# Designing a nanobody against the bacterial HPr family phosphocarrier protein

Target, an HPr family phosphocarrier protein: MKAKGQFTIKNELGLHFRAAAMVVRTLADFRAKVSISNGSTVADARSVLDLMTLAAAPGTKVTVEAEGDDAREAVEALGALIDRNFAE

Starting nanobody, numbered sequentially along the chain: QVQLVETGGGLVQAGGSLRLSCAASGRDFEVYVMAWFRQAPGTEREFVALIDSDGDTDYADSVKGRFVISRDNDKNMAYLQMNSLKSEDTAIYYCGASQYYYEDLVRRREEYKYWGQGTQVTVSS

Modelled complex:
């Protein structure tokens, strides 16, 4: 199964190290292959360093794509995390 | 939360054209999958067309080649250009919005959280 959602990064520091670590931790509960894209760069969502290459500042629109049996749940979990501004 | 309002419906002769508009309120319109569905009397609401946040489109077989979906993110608008209209296109047309694209499910009405009130399209022979 493939799933996709697009979200706007709104937290003050953007997709910085702590936010990226929260993405990776959230995905520990899922098996799906997950990537996050800023339109030109695609990052492995299970790699903090890859995620930081997105340079996703506040206002950046990112696409979360997942493939696997729990892809829908993984996209929704990351969407909720982004909508909560990474608990900031 | 997004609110949707459809306009542009009306009566048109077979072979004619009509353009439907869907005005969205709220922030982040550009992240939504936008879709048109339609419902004729005595039938269930059926998928017509969608355009995702990247601008990629998908169409029901019955309208492919005749209808064109588009979006204008600066104006928070989605459009359905309907050409070569037929009597079987007569229906109430609904605009729907979803923040998610699930490949095998995105044509289903249940995947759309937000809906407009609908606009009537009537095609006379």
């Amino acid at each position: 199964m493939k799933a996709k959602g697009q979200f706007t990064i709104k937290n003050e520091l953007g997709l910085h190290f702590r936010a990226a670590a929260m993405v990776v931790r959230t995905l520990a509960d899922f098996r799906a292959k997950v990537s996050i894209s800023n339109g030109s760069t695609v990052a492995d969502a299970r790699s903090v360093l890859d995620l930081m290459t997105l340079a996703a500042a506040p206002g950046t629109k990112v696409t979360v794509e997942a493939e696997g049996d729990d892809a829908r749940e993984a996209v929704e979990a990351l969407g909720a995390l982004i909508d909560r501004n990474f608990a900031e | 939360q997004v609110q949707l309002v459809e306009t542009g419906g009306g009566l048109v002769q077979a072979g004619g054209s009509l353009r439907l508009s869907c005005a969205a309120s709220g922030r982040d319109f550009e992240v939504y999958v936008m879709a048109w569905f339609r419902q004729a009397p005595g039938t269930e609401r059926e998928f017509v067309a969608l355009i995702d946040s990247d601008g990629d489109t998908d169409y029901a077989d019955s309208v492919k080649g005749r209808f064109v979906i588009s979006r204008d993110n600066d104006k928070n608008m989605a459009y359905l250009q309907m050409n070569s209209l037929k009597s079987e296109d007569t229906a109430i047309y609904y605009c729907g919005a979803s923040q998610y694209y699930y490949e095998d499910l995105v044509r289903r009405r249940e995947e759309y959280k937000y809906w407009g009130q609908g606009t009537q399209v009537t095609v006379s022979s």

All structures and outcomes here are computed predictions, and none has been measured in an experiment.

1. What happens when the nanobody takes Asp28 to Thr and Val31 to Leu in CDR1, and Tyr101 to Glu in CDR3? Asp28 forms a salt bridge with target Lys10, Val31 rests on target Gln6, and Tyr101 lies against target Lys4, their backbones hydrogen-bonded. The design ranks lower, so the starting sequence remains the template. No reliable binding geometry emerges, and the three effects cannot be separated.

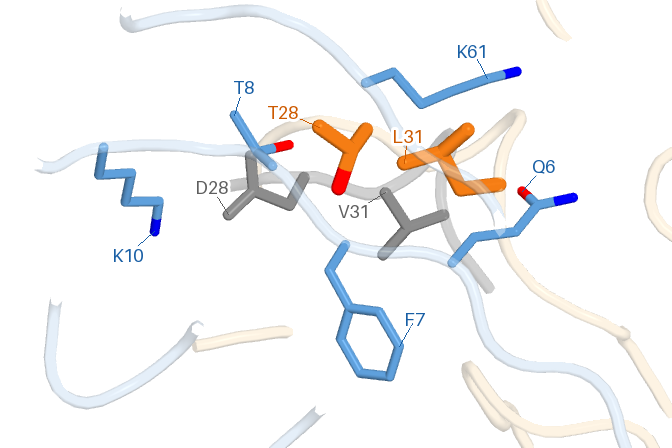
Val31 to Leu and Asp28 to Thr near target Gln6, Phe7 and Lys10, with old side chains gray, new ones orange and target residues blue. Here and below, any dashes link polar atoms that lie close in one sampled model; only those that persist from model to model count as bonds in the text.

2. How does the nanobody fare with Asp28 to Ala, Ser53 to Thr and Leu105 to Tyr? Asp28 pairs with target Lys10, while Ser53 in CDR2 only grazes target Gln6 and Leu105 in CDR3 brushes target Met1 and Arg72. The predicted effect is negative, and the binder's placement is uncertain. Both designs so far remove the Asp28 salt bridge, a possible cost that neither isolates.

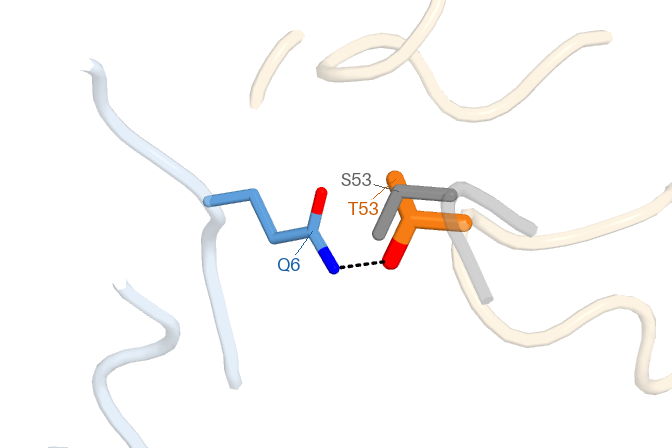
Ser53 to Thr beside target Gln6.

3. What does Val31 to Arg do alone, at the CDR1 position that touches target Gln6? It is predicted to destabilize the complex. There is no dependable structure to inspect, but a long, positive side chain may be a poor match for a surface carrying target Lys10 and Lys61.

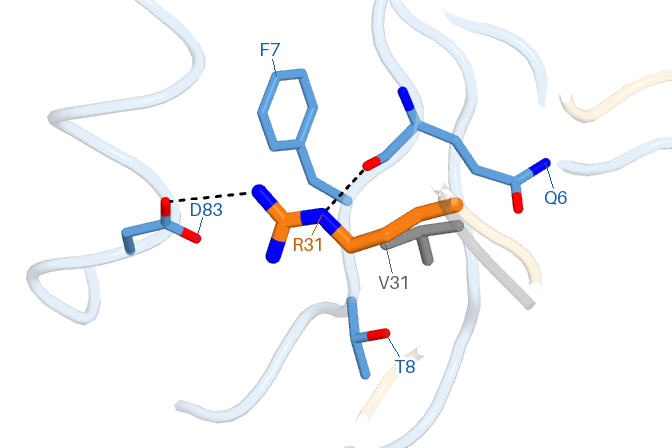
Val31 to Arg with target Gln6, Phe7, Thr8 and Asp83.

4. What follows from Val31 to Glu, together with Gln99 to Arg and Val106 to Ile in CDR3? Val31 contacts target Gln6, Gln99 leans on target Phe7, and Val106 has no lasting contact. This design ranks far higher and becomes the template. Glu31 lies against target Gln6 and Phe7 and hydrogen-bonds to target Thr8, including its backbone. Arg99 keeps the Phe7 contact and adds a salt bridge to target Asp83. Ile106 remains unengaged, and binder Tyr102 loses contact with target Glu76. The new polar bonds probably explain the gain, though their shares are unknown.

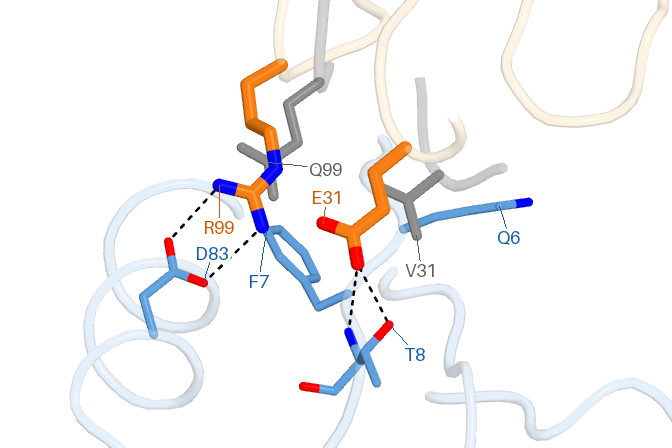
Val31 to Glu and Gln99 to Arg with target Gln6, Phe7, Thr8 and Asp83.

5. What is the effect of Glu30 to Asp, Tyr100 to Gln and Tyr101 to His? Glu30 in CDR1 pairs with target Lys61, Tyr100 in CDR3 covers target Phe7, Val75 and Glu76, and Tyr101 runs alongside target Lys4. The predicted effect is strongly negative, with no clear docking arrangement. Polar Gln may suit the partly hydrophobic patch under position 100 poorly, although the other mutations could also contribute.

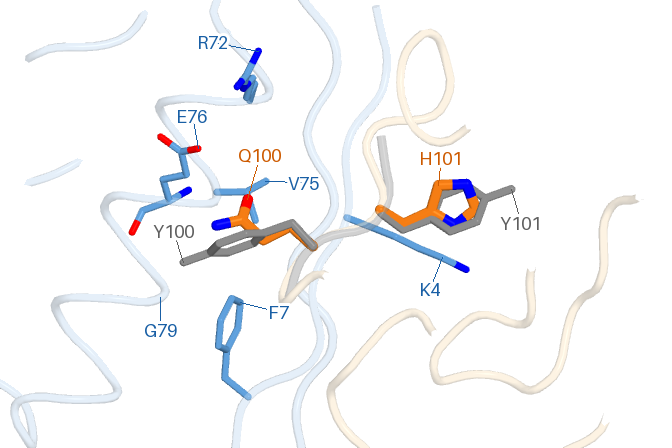
Tyr100 to Gln and Tyr101 to His near target Lys4, Phe7, Val75 and Glu76.

6. How does Arg99 to Ile compare, given that the binder's Arg rests on target Phe7 and pairs with target Asp83? It ranks far lower, and the nanobody cannot be placed with confidence. This single mutation shows that position 99 matters, presumably because short, branched Ile offers neither the reach nor the charge for the salt bridge.

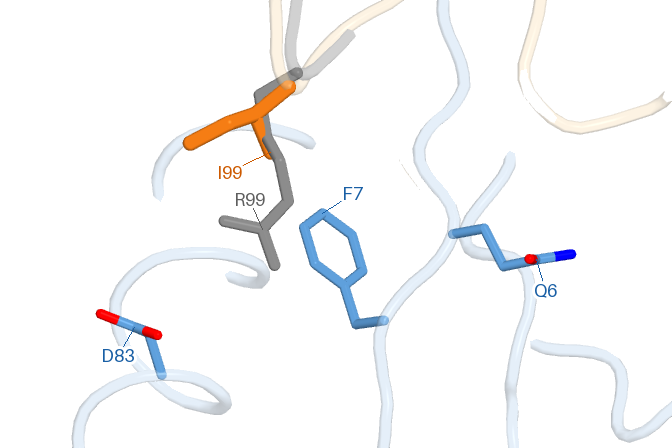
Arg99 to Ile with target Gln6, Phe7 and Asp83.

7. What about Ser53 to Thr by itself, now that binder Ser53 touches and hydrogen-bonds to target Gln6? The mutation is predicted to stabilize the complex and joins the template. Thr keeps both interactions, and the backbone of binder Tyr100 gains a hydrogen bond to target Arg72. The extra methyl group may steady CDR2 while preserving the hydroxyl. Design 2 held the same mutation with two others on an earlier template, so a combined result need not describe each part.

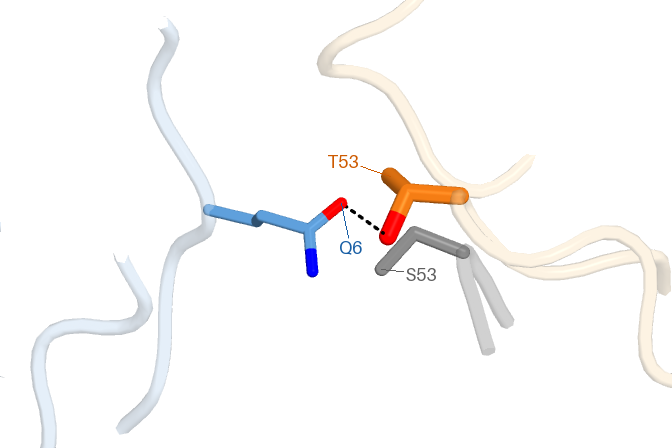
Ser53 to Thr next to target Gln6.

8. Where do Thr53 to Leu and Arg99 to Trp leave the nanobody? Thr53 hydrogen-bonds to target Gln6, and Arg99 engages target Phe7 and Asp83. The design ranks far below the template and yields no trustworthy pose. Leu lacks the hydroxyl and Trp the charge, which suggests that hydrophobic bulk does not make up for these polar bonds.

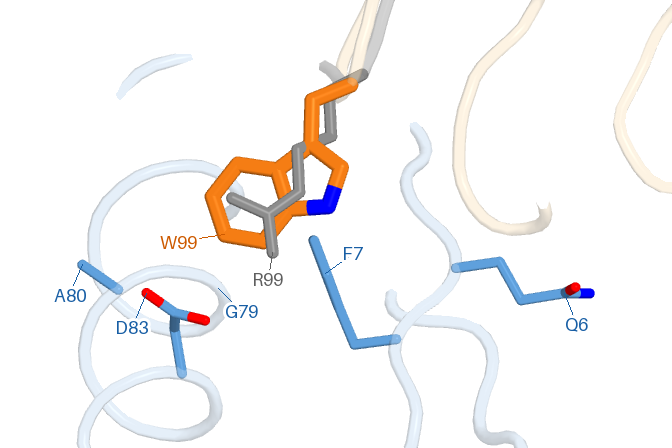
Arg99 to Trp near target Phe7, Gly79, Ala80 and Asp83.

9. What comes of Thr53 to Ser, Arg99 to Tyr and Tyr101 to Gln? On the target, Thr53 bonds to Gln6, Arg99 meets Phe7 and Asp83, and Tyr101 lies along Lys4. Together the mutations are predicted to destabilize the complex greatly, leaving the new contacts unresolved. Ser53 undoes the previous gain, and neutral Tyr99 cannot form a salt bridge, so both probably contribute.

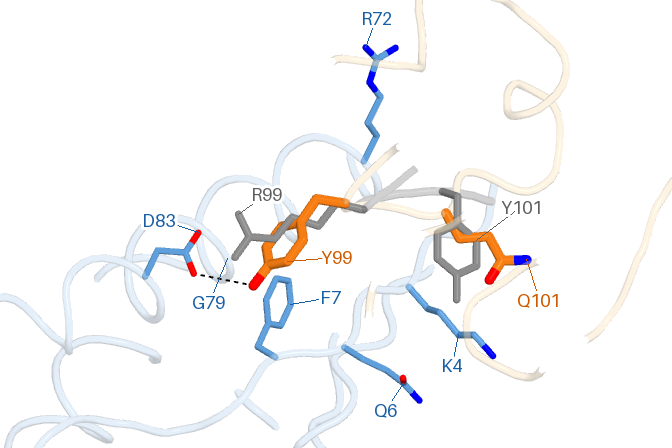
Arg99 to Tyr and Tyr101 to Gln with target Lys4, Phe7 and Asp83.

10. How does CDR3 respond to Tyr100 to Val and Tyr102 to Asp? Tyr100 covers target Phe7, Val75 and Glu76 and bonds through its backbone to target Arg72, while Tyr102 touches target Met1, Lys2, Ala3 and Arg72. The predicted effect is strongly positive, and both mutations enter the template. Val100 keeps the Val75 and Glu76 contacts, and Asp102 sits against Lys2. Elsewhere, binder Arg27 gains a hydrogen bond to the backbone of target Asp83, and binder Asp104 a salt bridge to Lys2. Binder Glu103 loses its backbone bond to Lys2, and binder Leu105 leaves Met1. Smaller side chains may let the loops settle differently, with the added negative charge suiting the target's nearby lysines.

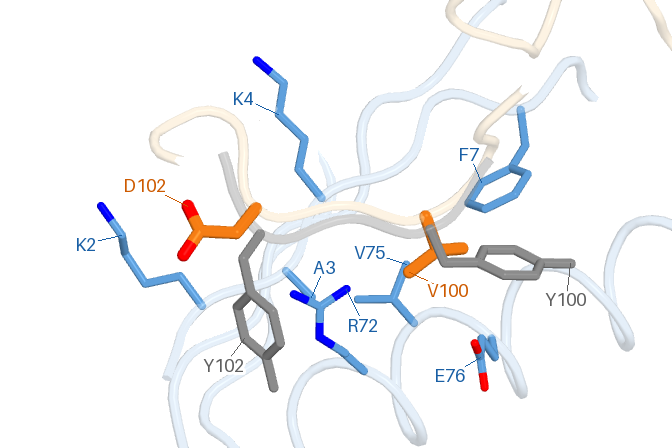
Tyr100 to Val and Tyr102 to Asp among target Lys2, Arg72, Val75 and Glu76.

11. What do Arg27 to Lys, Arg99 to Phe and Asp102 to Gln bring? Arg27 in CDR1 bonds to the backbone of target Asp83, Arg99 engages that residue and target Phe7, and Asp102 touches target Lys2. The design ranks much lower. Phe99 still contacts Phe7, but Lys27 has no steady partner and Gln102 only skims the target. Binder Asp104 loses its salt bridge, and binder Glu31 its contact with target Gln6. Losing both links to Asp83 is a likely part of the cost.

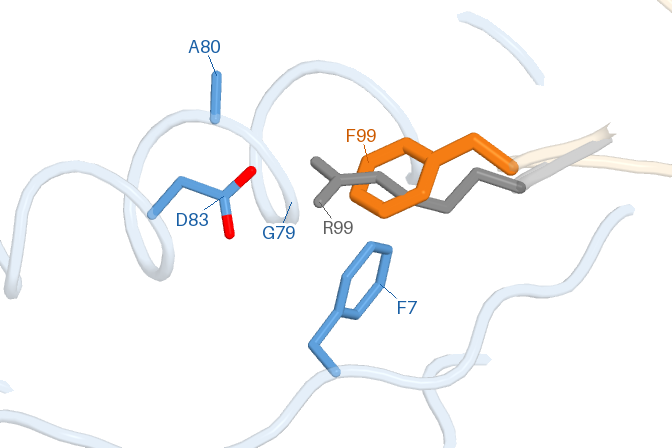
Arg99 to Phe with target Phe7, Gly79, Ala80 and Asp83.

12. What happens with Glu31 to Phe, plus Asp104 to Ser and Glu111 to Ser in CDR3? Glu31 touches target Gln6 and Phe7 and bonds to the target Thr8 backbone, but sits near the like charge of target Asp83. Asp104 and Glu111 pair with target Lys2 and Arg72, respectively. The predicted effect is negative. Phe31 contacts target Gln6, Phe7 and Lys61, but the Thr8 bond and both salt bridges disappear, as do the links made by binder Arg27 and Asp28. New bonds from binder Glu30, Ser98 and Arg99 apparently do not compensate.

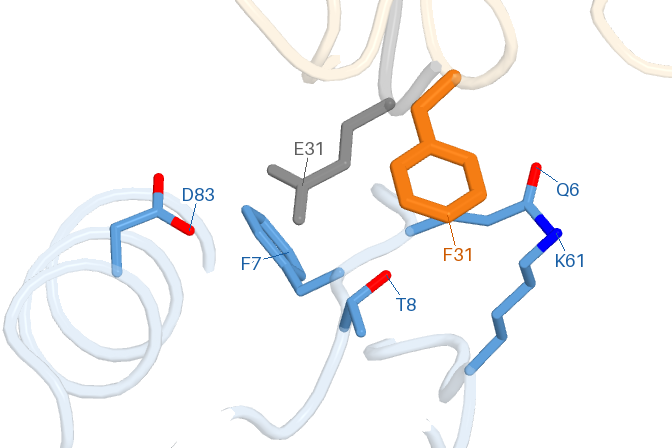
Glu31 to Phe near target Gln6, Phe7, Thr8 and Lys61.

13. How does Glu31 to Pro fare alone, replacing the binder side chain that meets target Gln6, Phe7 and Thr8? It ranks lower. Pro only grazes Gln6, and although binder Glu30 gains a salt bridge to target Lys61, binder Arg27 and Asp28 lose their bonds to target Asp83 and Lys10. Glu's contacts seem to outweigh any repulsion from Asp83, though Pro may also distort CDR1.

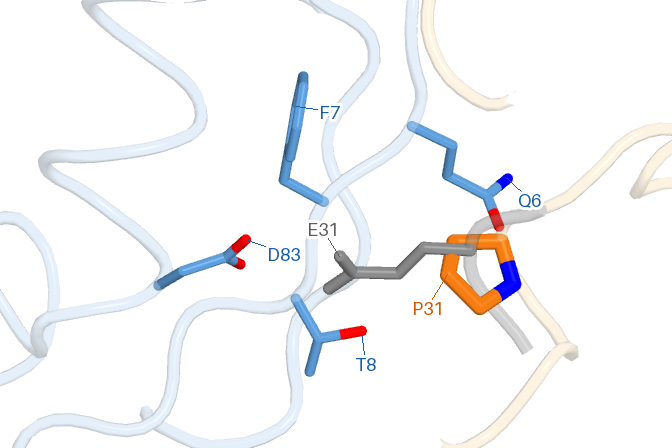
Glu31 to Pro with target Gln6, Phe7, Thr8 and Asp83.

14. What results from Asp54 to Ser with Val100 to Tyr? Asp54 in CDR2 pairs with target Lys61, and Val100 rests on target Val75 and Glu76. The combination is predicted to destabilize the complex. Tyr100 regains its contact with target Phe7 and its backbone bond to target Arg72, but Ser54 has no steady contact and binder Arg27 loses its hydrogen bond. The missing salt bridge, the bulkier ring or both could be responsible.

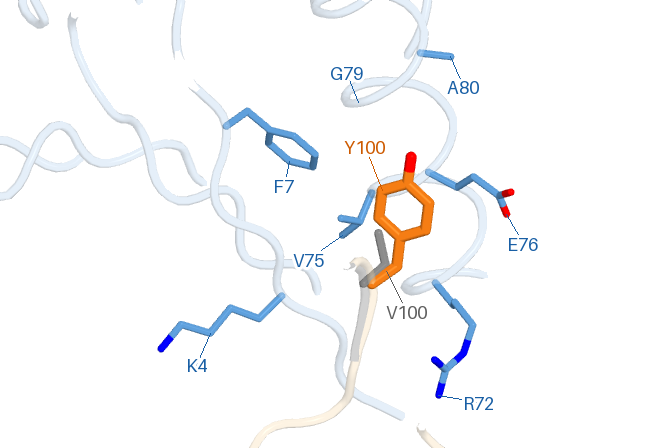
Val100 to Tyr among target Phe7, Arg72, Val75 and Glu76.

15. What if CDR3 takes Arg99 to Val, Tyr101 to Glu and Asp104 to Trp? On the target, Arg99 engages Phe7 and Asp83, Tyr101 lies along Lys4, and Asp104 pairs with Lys2. The design ranks far lower, and no convincing bound arrangement appears. Removing two salt bridges at once is a plausible cause.

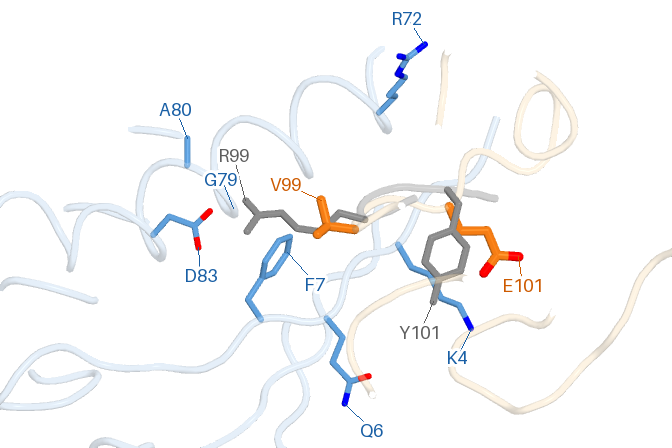
Arg99 to Val and Tyr101 to Glu near target Lys4, Phe7 and Asp83.

16. What does Val100 to Gln do alone, where the binder meets target Val75 and Glu76? Its predicted effect is negative. Gln keeps both contacts and adds a bond from its backbone to target Arg72, so the contacts do not explain the result. A compact, nonpolar side chain may fit against this helix better than a flexible, polar one.

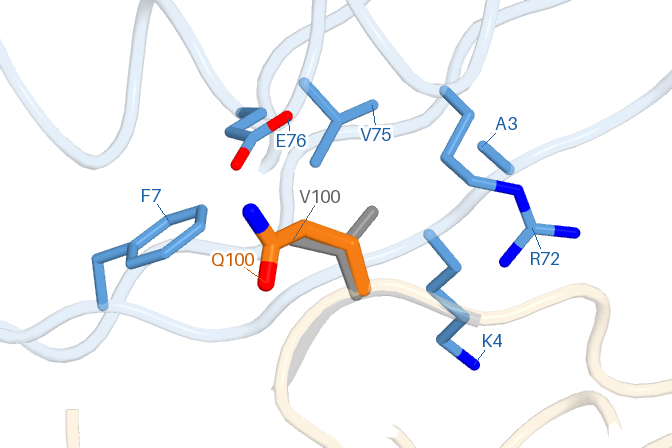
Val100 to Gln with target Phe7, Arg72, Val75 and Glu76.

17. How do Glu31 to Leu and Glu111 to Pro compare with the template? Glu31 meets target Gln6, Phe7 and the Thr8 backbone, and Glu111 pairs with target Arg72. They are predicted to destabilize the complex substantially. Leu31 preserves the packing without the hydrogen bond, Pro111 makes no lasting contact, and binder Arg27 and Asp104 lose their bonds. The lost polar interactions probably matter, and Pro may also reshape CDR3.

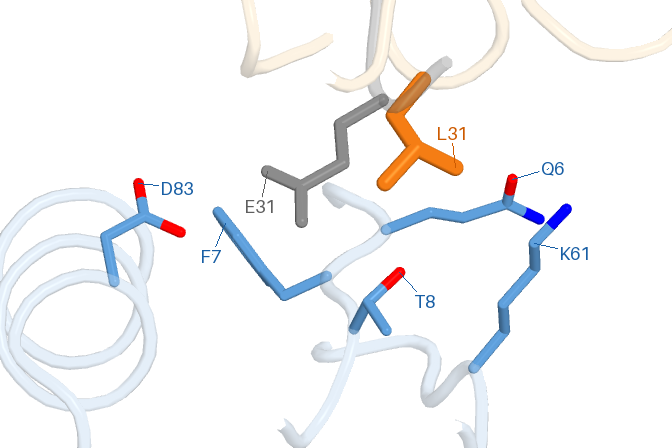
Glu31 to Leu near target Gln6, Phe7 and Thr8.

18. What is the effect of Tyr101 to Lys and Asp102 to Glu? Tyr101 rests on target Lys4 and shares a backbone hydrogen bond with it, while Asp102 touches target Lys2. The design ranks far lower. Lys101 retains both Lys4 interactions, and Glu102 shifts to target Ala3. Binder Glu31, Asp54 and Glu103 gain bonds, but the salt bridges of binder Glu103 and Asp104 vanish, along with the binder Arg27 hydrogen bond. A positive charge beside Lys4 may upset this network.

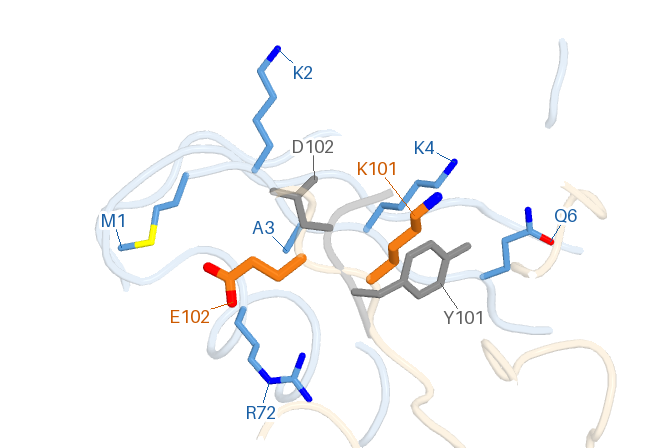
Tyr101 to Lys and Asp102 to Glu with target Lys2, Ala3 and Lys4.

Design 10 is the best overall and ranks far higher than the start, with a confidently predicted interface. It carries Val31 to Glu, Ser53 to Thr, Gln99 to Arg, Tyr100 to Val, Tyr102 to Asp and Val106 to Ile.

Its sequence: QVQLVETGGGLVQAGGSLRLSCAASGRDFEEYVMAWFRQAPGTEREFVALIDTDGDTDYADSVKGRFVISRDNDKNMAYLQMNSLKSEDTAIYYCGASRVYDEDLIRRREEYKYWGQGTQVTVSS

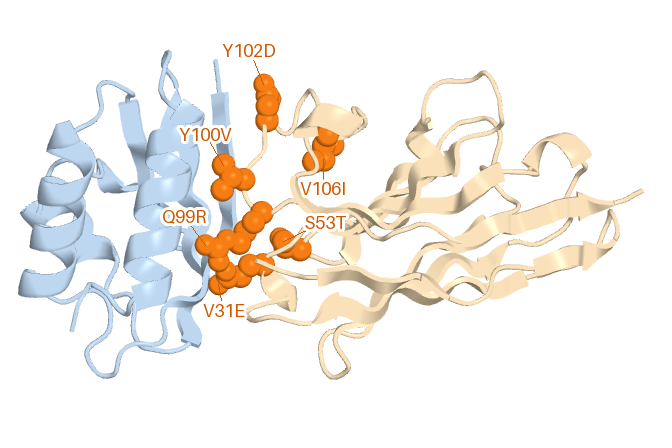
The whole final complex, with the target pale blue, the binder pale orange and side chains that differ from the start as orange spheres.

Against this target, the predictions favor side chains that combine packing with a specific polar bond. Binder Arg99 is the clearest case, lying on target Phe7 while pairing with target Asp83, and every design that replaces it ranks far lower. Binder position 31 favors Glu, which reaches the target Thr8 backbone, and position 53 favors Thr, a small hydrogen-bonding partner for target Gln6. At binder position 100, compact, nonpolar Val is favored against target Val75 and Glu76, a gain seen together with Asp102. Between them, Tyr101 pairs its backbone with target Lys4.

Around this core, the predictions favor acidic binder residues facing the target's positive charges: Asp28 and Glu30 at Lys10, Asp54 at Lys61, Glu103 at Lys4, Asp104 at Lys2 and Glu111 at Arg72. None of these is varied alone, nor is binder Arg27, which bonds to the backbone of target Asp83. The predictions argue against hydrophobic or aromatic replacements for Arg99, Arg or Pro at position 31, Gln at position 100, and combinations that trade salt bridges for bulk.